# Interface chemistry of a minibinder for a YdhG-like protein

The starting design is a 91-residue minibinder that rests its third and fourth helices against strands and loops of the target, a bacterial YdhG-like domain-containing protein. All structures here are predictions, and effects on binding are computed from them rather than measured.

Target sequence: MQSNAKNVTDYLEEVPAERKAALTQLHNLCCILLTSFEESMQYGGPCYSRDGEVEVGFASQKNFIGLYILRTDVMNAHRDLLKVKGVSVGKGCIRYSKPEKIDFKVVEMMLKATQESRGVIC

Starting design: MTEEQFKAIIEKIADVLRELGGNFGYDEESVKKVAEMVREYFEGLTMKQLMALQALSGQKVNQLEKEGAEKFEILIYDVTLLVVEYHQLNQ

Backbone model:
């Protein structure tokens, strides 16, 4: 599901209508909490980089909303909070089956932790 | 992800699908079977490389569907997406 959008604003206009509110909220949280990061469109979706290294991304995939938290210490610290129905967690990825499965308080916690992390990037 | 890495993965997925005689179901067990048959091509890939493969394969599906390509050609990329998702969750 790679987007040809050149910026995140255009990307958010292209996503399925039922996912737009949730993805816009993800965007807002990233902008507010990842203050030292650069936003770009990479890997078919919005990404957030520090010192040229992508550390966070999200995308409307075919069958799920993907949230990518690449600092492994951040993922490990929050893995238990993500063990709920409709949410699948891998090494640096989170799959939300539906937009209402996103717990934005946990997302906020992970983004704040990313801002402070210097852990290994998966 | 280099173009050569992408091409090699796609060719291996295609070869595996041909070995299965086109009998790919979209169920978890069929995905797991293909994913394990191509595991060595996915070993050592970073999450960003998996994200790149996901993006490139998704774009190919969109392009091929728009062009009215053969079902098997589209299937190769659909299966690649499912295998990427498997490895993102199981690495």
């Amino acid at each position: 599901m790679q987007s040809n959008a050149k910026n995140v604003t255009d990307y958010l206009e292209e996503v399925p209508a039922e996912r737009k509110a949730a993805l816009t909220q993800l965007h807002n949280l990233c902008c507010i909490l990842l203050t030292s990061f650069e936003e770009s469109m990479q890997y078919g979706g919005p990404c957030y980089s520090r010192d040229g290294e992508v550390e966070v991304g999200f995308a409307s995939q075919k069958n799920f909303i993907g949230l990518y938290i690449l600092r492994t210490d951040v993922m490990n610290a929050h893995r238990d909070l993500l063990k709920v129905k409709g949410v699948s967690v891998g090494k640096g990825c989170i799959r939300y089956s539906k937009p209402e499965k996103i717990d934005f308080k946990v997302v906020e916690m992970m983004l704040k932790a990313t801002q402070e992390s210097r852990g290994v990037i998966c | 992800m280099t173009e050569e890495q992408f091409k090699a993965i796609i060719e291996k997925i295609a070869d595996v699908l041909r070995e299965l005689g086109g009998n790919f179901g979209y169920d978890e067990e069929s995905v797991k079977k293909v994913a394990e048959m191509v595991r060595e091509y996915f070993e050592g890939l970073t999450m960003k490389q998996l994200m790149a493969l996901q993006a490139l394969s998704g774009q190919k599906v969109n392009q091929l569907e728009k062009e009215g390509a053969e079902k098997f050609e589209i299937l190769i990329y659909d299966v690649t997406l499912l295998v990427v998702e498997y490895h993102q969750l199981n690495q």

On helix 3, binder M47 sits against target L70, G92, C93 and C122, while binder M51 meets the rings of target Y43 and Y68. Binder K48 forms a salt bridge with target E53. On helix 4, binder D78 and E85 pair with target K62 and R95, respectively. Every substitution below is in the binder, and each candidate is built on and compared with the working design, the best one so far.

## Helix 3 beside target Y43 and Q2

The first candidate, A52W, puts tryptophan in place of an alanine that touches target Y43. Predicted affinity is essentially unchanged, and alanine stays. The indole meets the same tyrosine and finds no other partner, suggesting room for bulk but little reward for it.

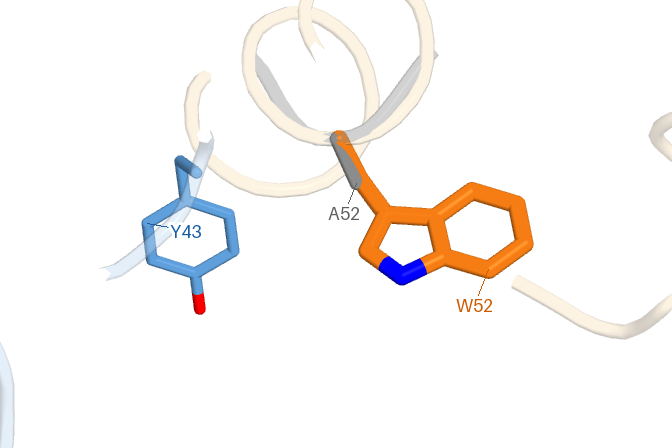
A52W beside target Y43, with the old side chain in gray, the new one in orange and the target in blue. These views use one predicted model apiece and draw its polar contacts as dashes; some don't hold up in repeat predictions, and the text doesn't count them.

G58I adds a side chain where glycine only grazes target Q2. Predicted affinity decreases, so the substitution is dropped. Isoleucine rests against Q2, and binder Q88 gains contact with target C93. These gains do not explain the loss, though isoleucine's β-branched shape may fit poorly here.

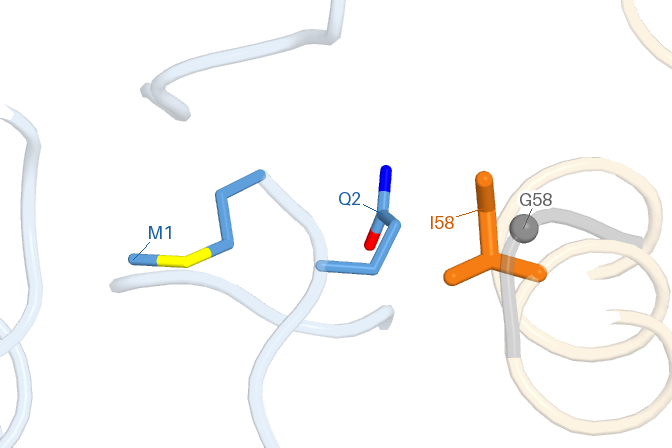
G58I with target M1 and Q2.

A52I returns to the alanine against target Y43. This candidate lowers predicted affinity and is set aside. Isoleucine still touches the tyrosine. Since the larger tryptophan is tolerated, branching close to the helix backbone is a likelier problem than size.

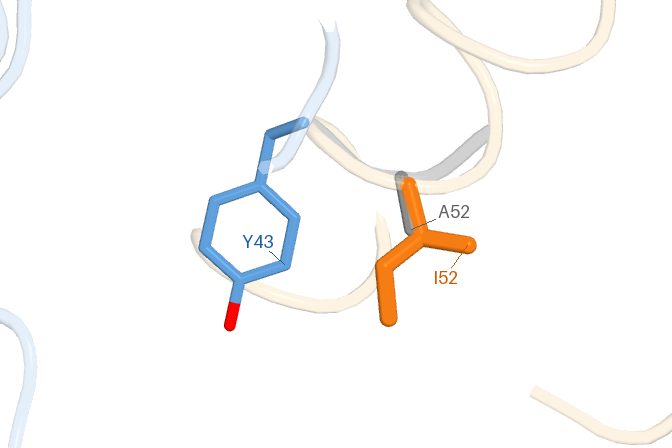
A52I next to target Y43.

## Along helix 3 and the end of helix 4

L89R places a positive charge near the end of helix 4, where leucine lies against target S88 and V89. Predicted affinity decreases, and leucine is kept. Arginine gives up that packing and comes close to target R95. Lost packing and charge repulsion probably outweigh the new contacts of binder Q88 with target C93 and binder Q91 with target K91.

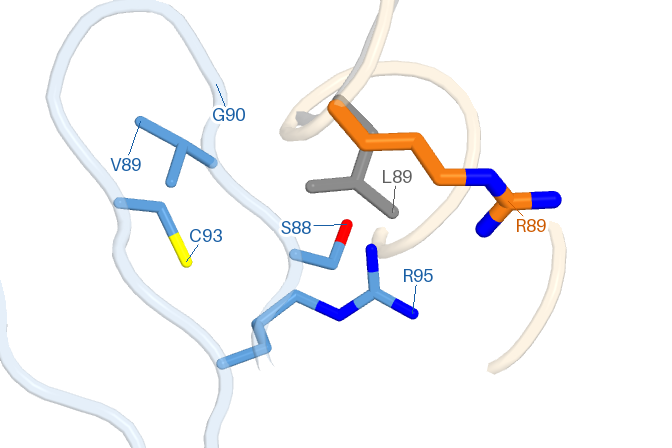
L89R among target S88, V89, G90, C93 and R95.

L56F changes a helix 3 leucine that has no lasting contact with the target. Predicted affinity increases, making this the working design. Phenylalanine has no steady target partner either, while binder E85 trades its salt bridge to target R95 for a backbone hydrogen bond. The contacts offer no clear explanation, but the ring may alter packing within the binder.

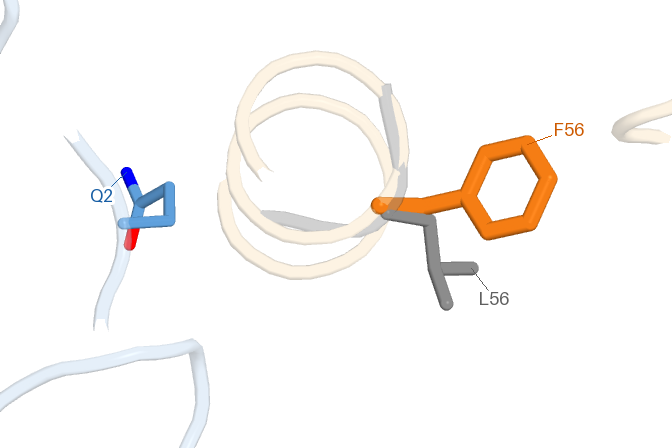
L56F with target Q2.

The next candidate combines M47F, G58N and L89E. Beforehand, the methionine occupies the patch around target L70, the glycine skims target Q2, and the leucine touches target S88, V89 and R95. Together the substitutions decrease predicted affinity, and none is retained.

Binder F47 additionally reaches target Y68 and K91, binder N58 hydrogen bonds to target Q61, and binder E89 makes a hydrogen bond to target S88 and a salt bridge to target R95. Crowding by the ring or the cost of stripping water from polar groups could offset these gains, but the effects cannot be separated.

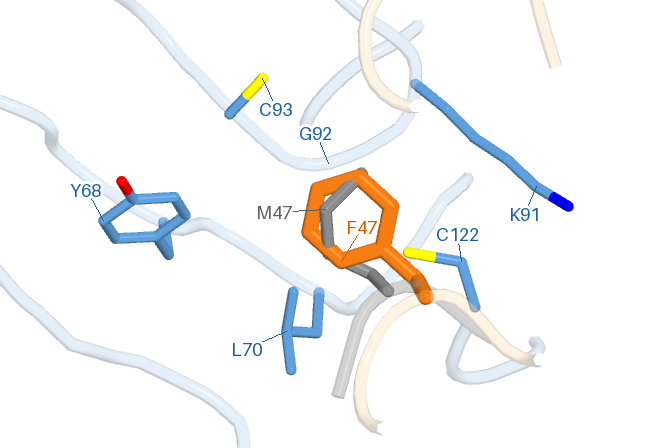
M47F surrounded by target Y68, L70, K91, G92, C93 and C122.

A52Q, E85L and L89Y also come together, replacing the alanine on target Y43, the glutamate on target F64 and R95, and the leucine on target S88, V89 and R95. Predicted affinity decreases sharply, leaving the working design as it is.

Glutamine keeps the Y43 contact, and the new tyrosine lies across target S88, C93, I94 and R95. Binder L85 still touches F64 but lacks the hydrogen bond to R95. Elsewhere, binder K48 leaves target L70 and binder D78 loses its salt bridge to target K62. This suggests a wider shift in fit that cannot be assigned to one substitution.

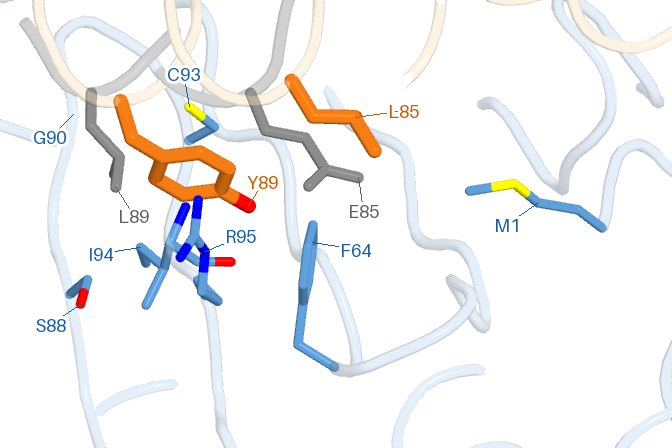
L89Y and E85L near target F64, S88, C93, I94 and R95.

## Helix 1 and the edge facing target N4, Q61 and K62

G58Y brings an aromatic ring to the glycine that brushes target Q2. The result is an increase in predicted affinity, and the substitution joins L56F in the working design. Tyrosine spreads over target Q2, Q61 and K62, although binder E85 loses its hydrogen bond to target R95. A flat ring can cover the methylene groups of glutamine and lysine, which may be its advantage over isoleucine, whose packing stops at Q2.

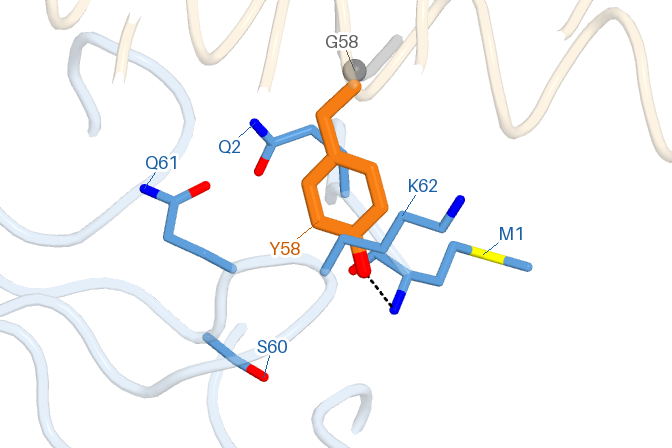
G58Y with target Q2, S60, Q61 and K62.

F6Y adds a hydroxyl to a helix 1 residue lying outside the interface. Predicted affinity holds about level, so phenylalanine remains. Tyrosine likewise stays clear of the target, and the returning backbone hydrogen bond between binder E85 and target R95 brings no evident benefit.

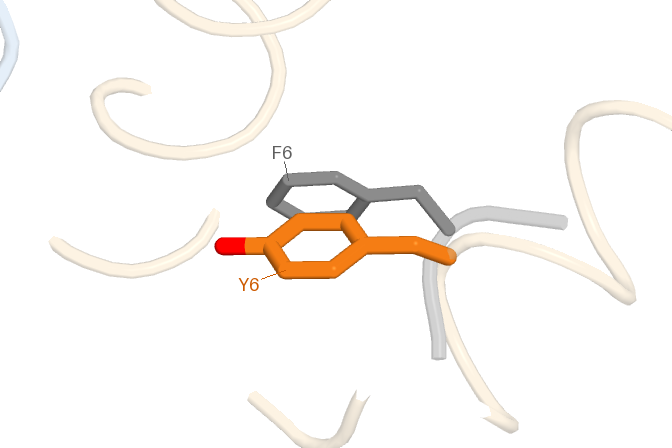
F6Y, with no target residue near enough to be shown.

Q59R replaces a helix 3 glutamine in glancing contact with target Q2 and N4. There is little change in predicted affinity, and the candidate is not adopted. Arginine forms a hydrogen bond to N4, perhaps worth little more than the bonds to water that it displaces.

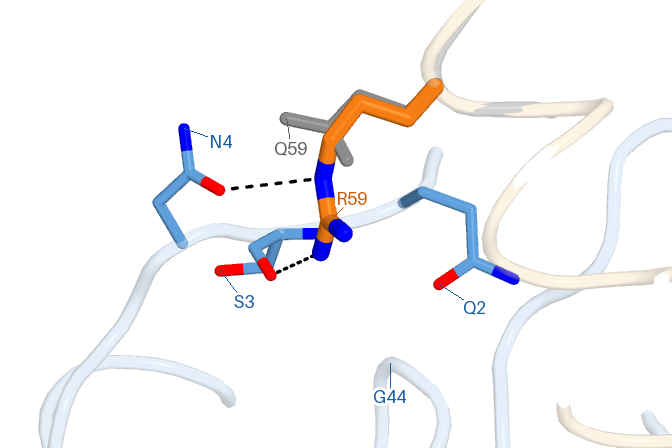
Q59R near target Q2, S3, N4 and G44.

Another candidate groups K7L and Q54E with Q59R. Binder K7, on helix 1, has no steady target partner, binder Q54 leans on target Q61 and hydrogen bonds to target Y68, and binder Q59 lightly touches target Q2 and N4. Predicted affinity increases, and all three substitutions are carried forward.

Binder E54 keeps the glutamine's contacts and adds a hydrogen bond to Q61. The arginine again bonds to N4, the leucine stays off the target, and binder E85 regains its backbone bond with target R95. Glutamate is a good hydrogen bond acceptor and Q59R alone is neutral, so Q54E is a plausible contributor. However, K7L or the combination could also be responsible.

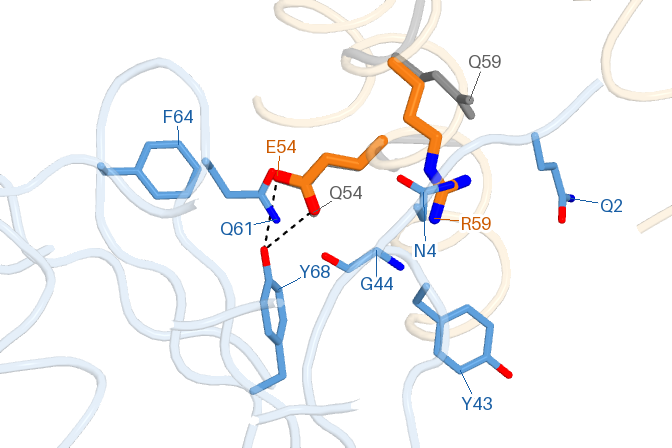
Q54E and Q59R with target N4, Y43, Q61 and Y68.

## Contacts with target K62

L81V shortens a helix 4 leucine that now rests against target K62. A large decrease in predicted affinity follows, and leucine stays. Valine makes no steady target contact, so it is probably too short to reach the lysine. Its weaker preference for helices may add to the cost.

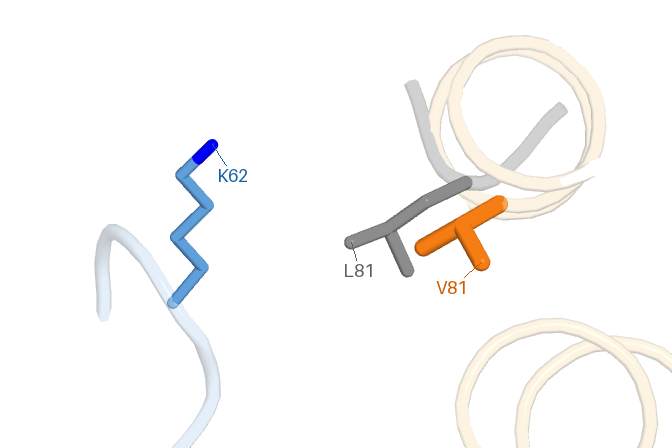
L81V beside target K62.

Y58F removes the hydroxyl from the ring lying on target Q61 and K62. Predicted affinity is much the same, and the working design keeps tyrosine. Phenylalanine preserves both contacts, which implies that the ring supplies most of the benefit.

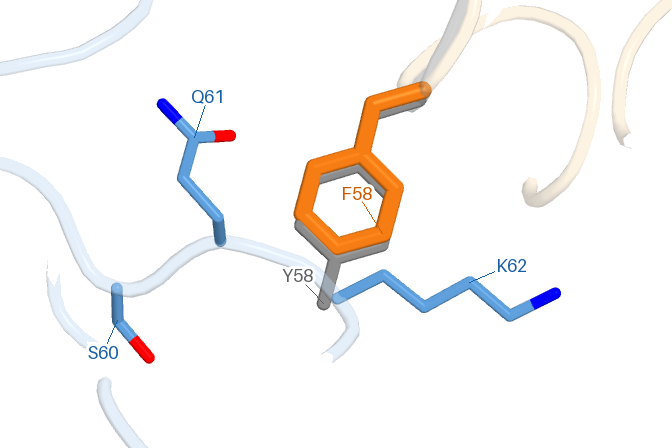
Y58F alongside target S60, Q61 and K62.

D78Y replaces the helix 4 aspartate that forms a salt bridge with target K62. With this substitution predicted affinity decreases, so aspartate is retained. Tyrosine lies against the lysine, but that contact apparently cannot make up for the lost charge pairing.

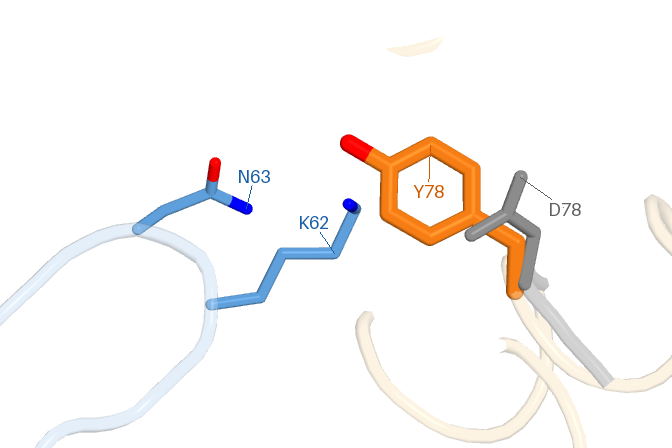
D78Y with target K62 and N63.

## Across the face from target Y43 to R95

A52I is tried again on the current working design, where the alanine still touches target Y43. Predicted affinity decreases steeply, and the candidate is discarded. Isoleucine keeps the contact and binder E85 gains packing against target R95, so the contacts do not account for the drop. A loss in both backgrounds supports the idea that β-branching suits this site poorly.

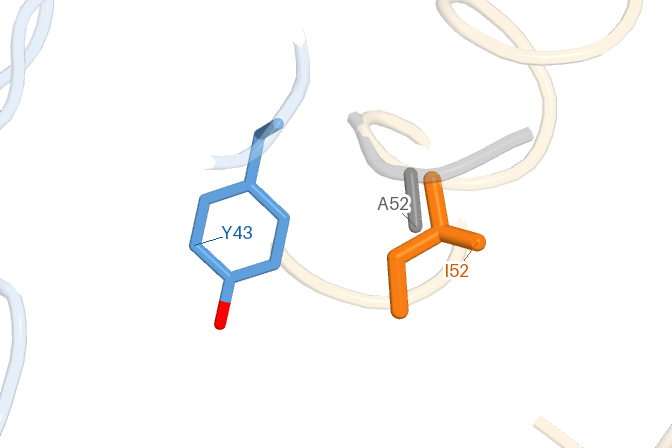
A52I against target Y43.

Y58R, E85K and Y86P alter the ring on target Q61 and K62, the glutamate on target F64 and R95, and a helix 4 tyrosine that just reaches R95. Predicted affinity decreases greatly, and none is kept. The binder can no longer be placed reliably on the target, so its new contacts are unknown. Proline may disrupt the helix, and the added positive charges may repel target K62 and R95, but no single cause is isolated.

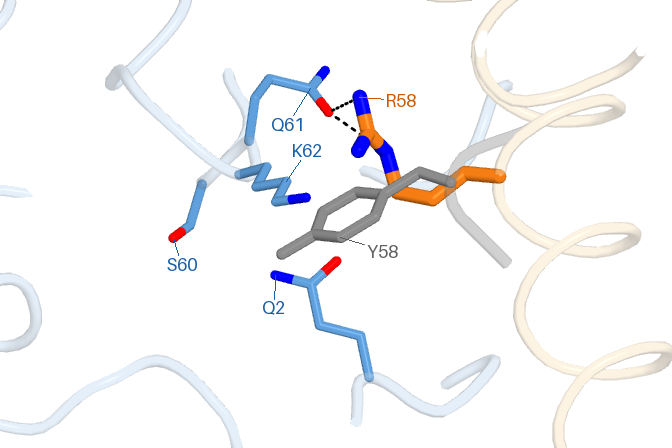
Y58R with target Q2, S60, Q61 and K62.

## The whole interface

The best design overall carries K7L, Q54E, L56F, G58Y and Q59R. Its predicted affinity is far higher than that of the starting design, and its interface is modelled with confidence.

Final design: MTEEQFLAIIEKIADVLRELGGNFGYDEESVKKVAEMVREYFEGLTMKQLMALEAFSYRKVNQLEKEGAEKFEILIYDVTLLVVEYHQLNQ

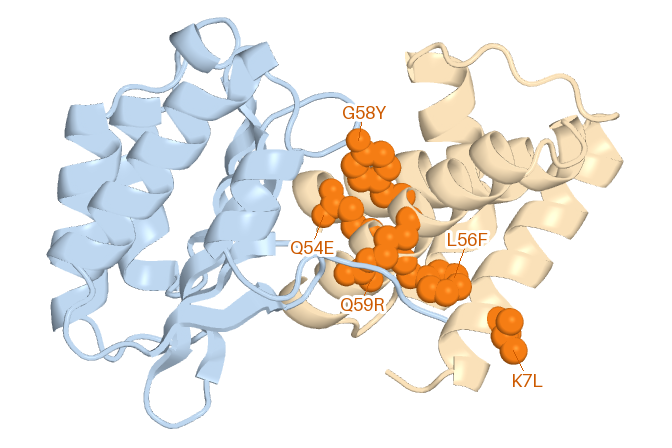
The final complex, with the target in pale blue, the binder in pale orange and side chains that differ from the start as orange spheres.

The predictions favor a nonpolar center with polar partners around it. On helix 3, binder M47 and M51 cover the patch around target Y43, Y68 and L70, and binder K48 pairs with target E53, though none of these is varied alone. Binder position 58 does best with an aromatic ring over target Q61 and K62, while alanine suffices at 52. Phenylalanine at 56 seems to help indirectly, and glutamate at 54 is favored as part of a combination.

On helix 4, the predictions favor aspartate at 78 and leucine at 81 to engage target K62, with glutamate retained at 85 beside target F64 and R95, and leucine at 89. They disfavor the β-branched residues tried at binder positions 52, 58 and 81, the loss of the acid at 78, and positive charge near target R95. Proline within helix 4 is probably also best avoided.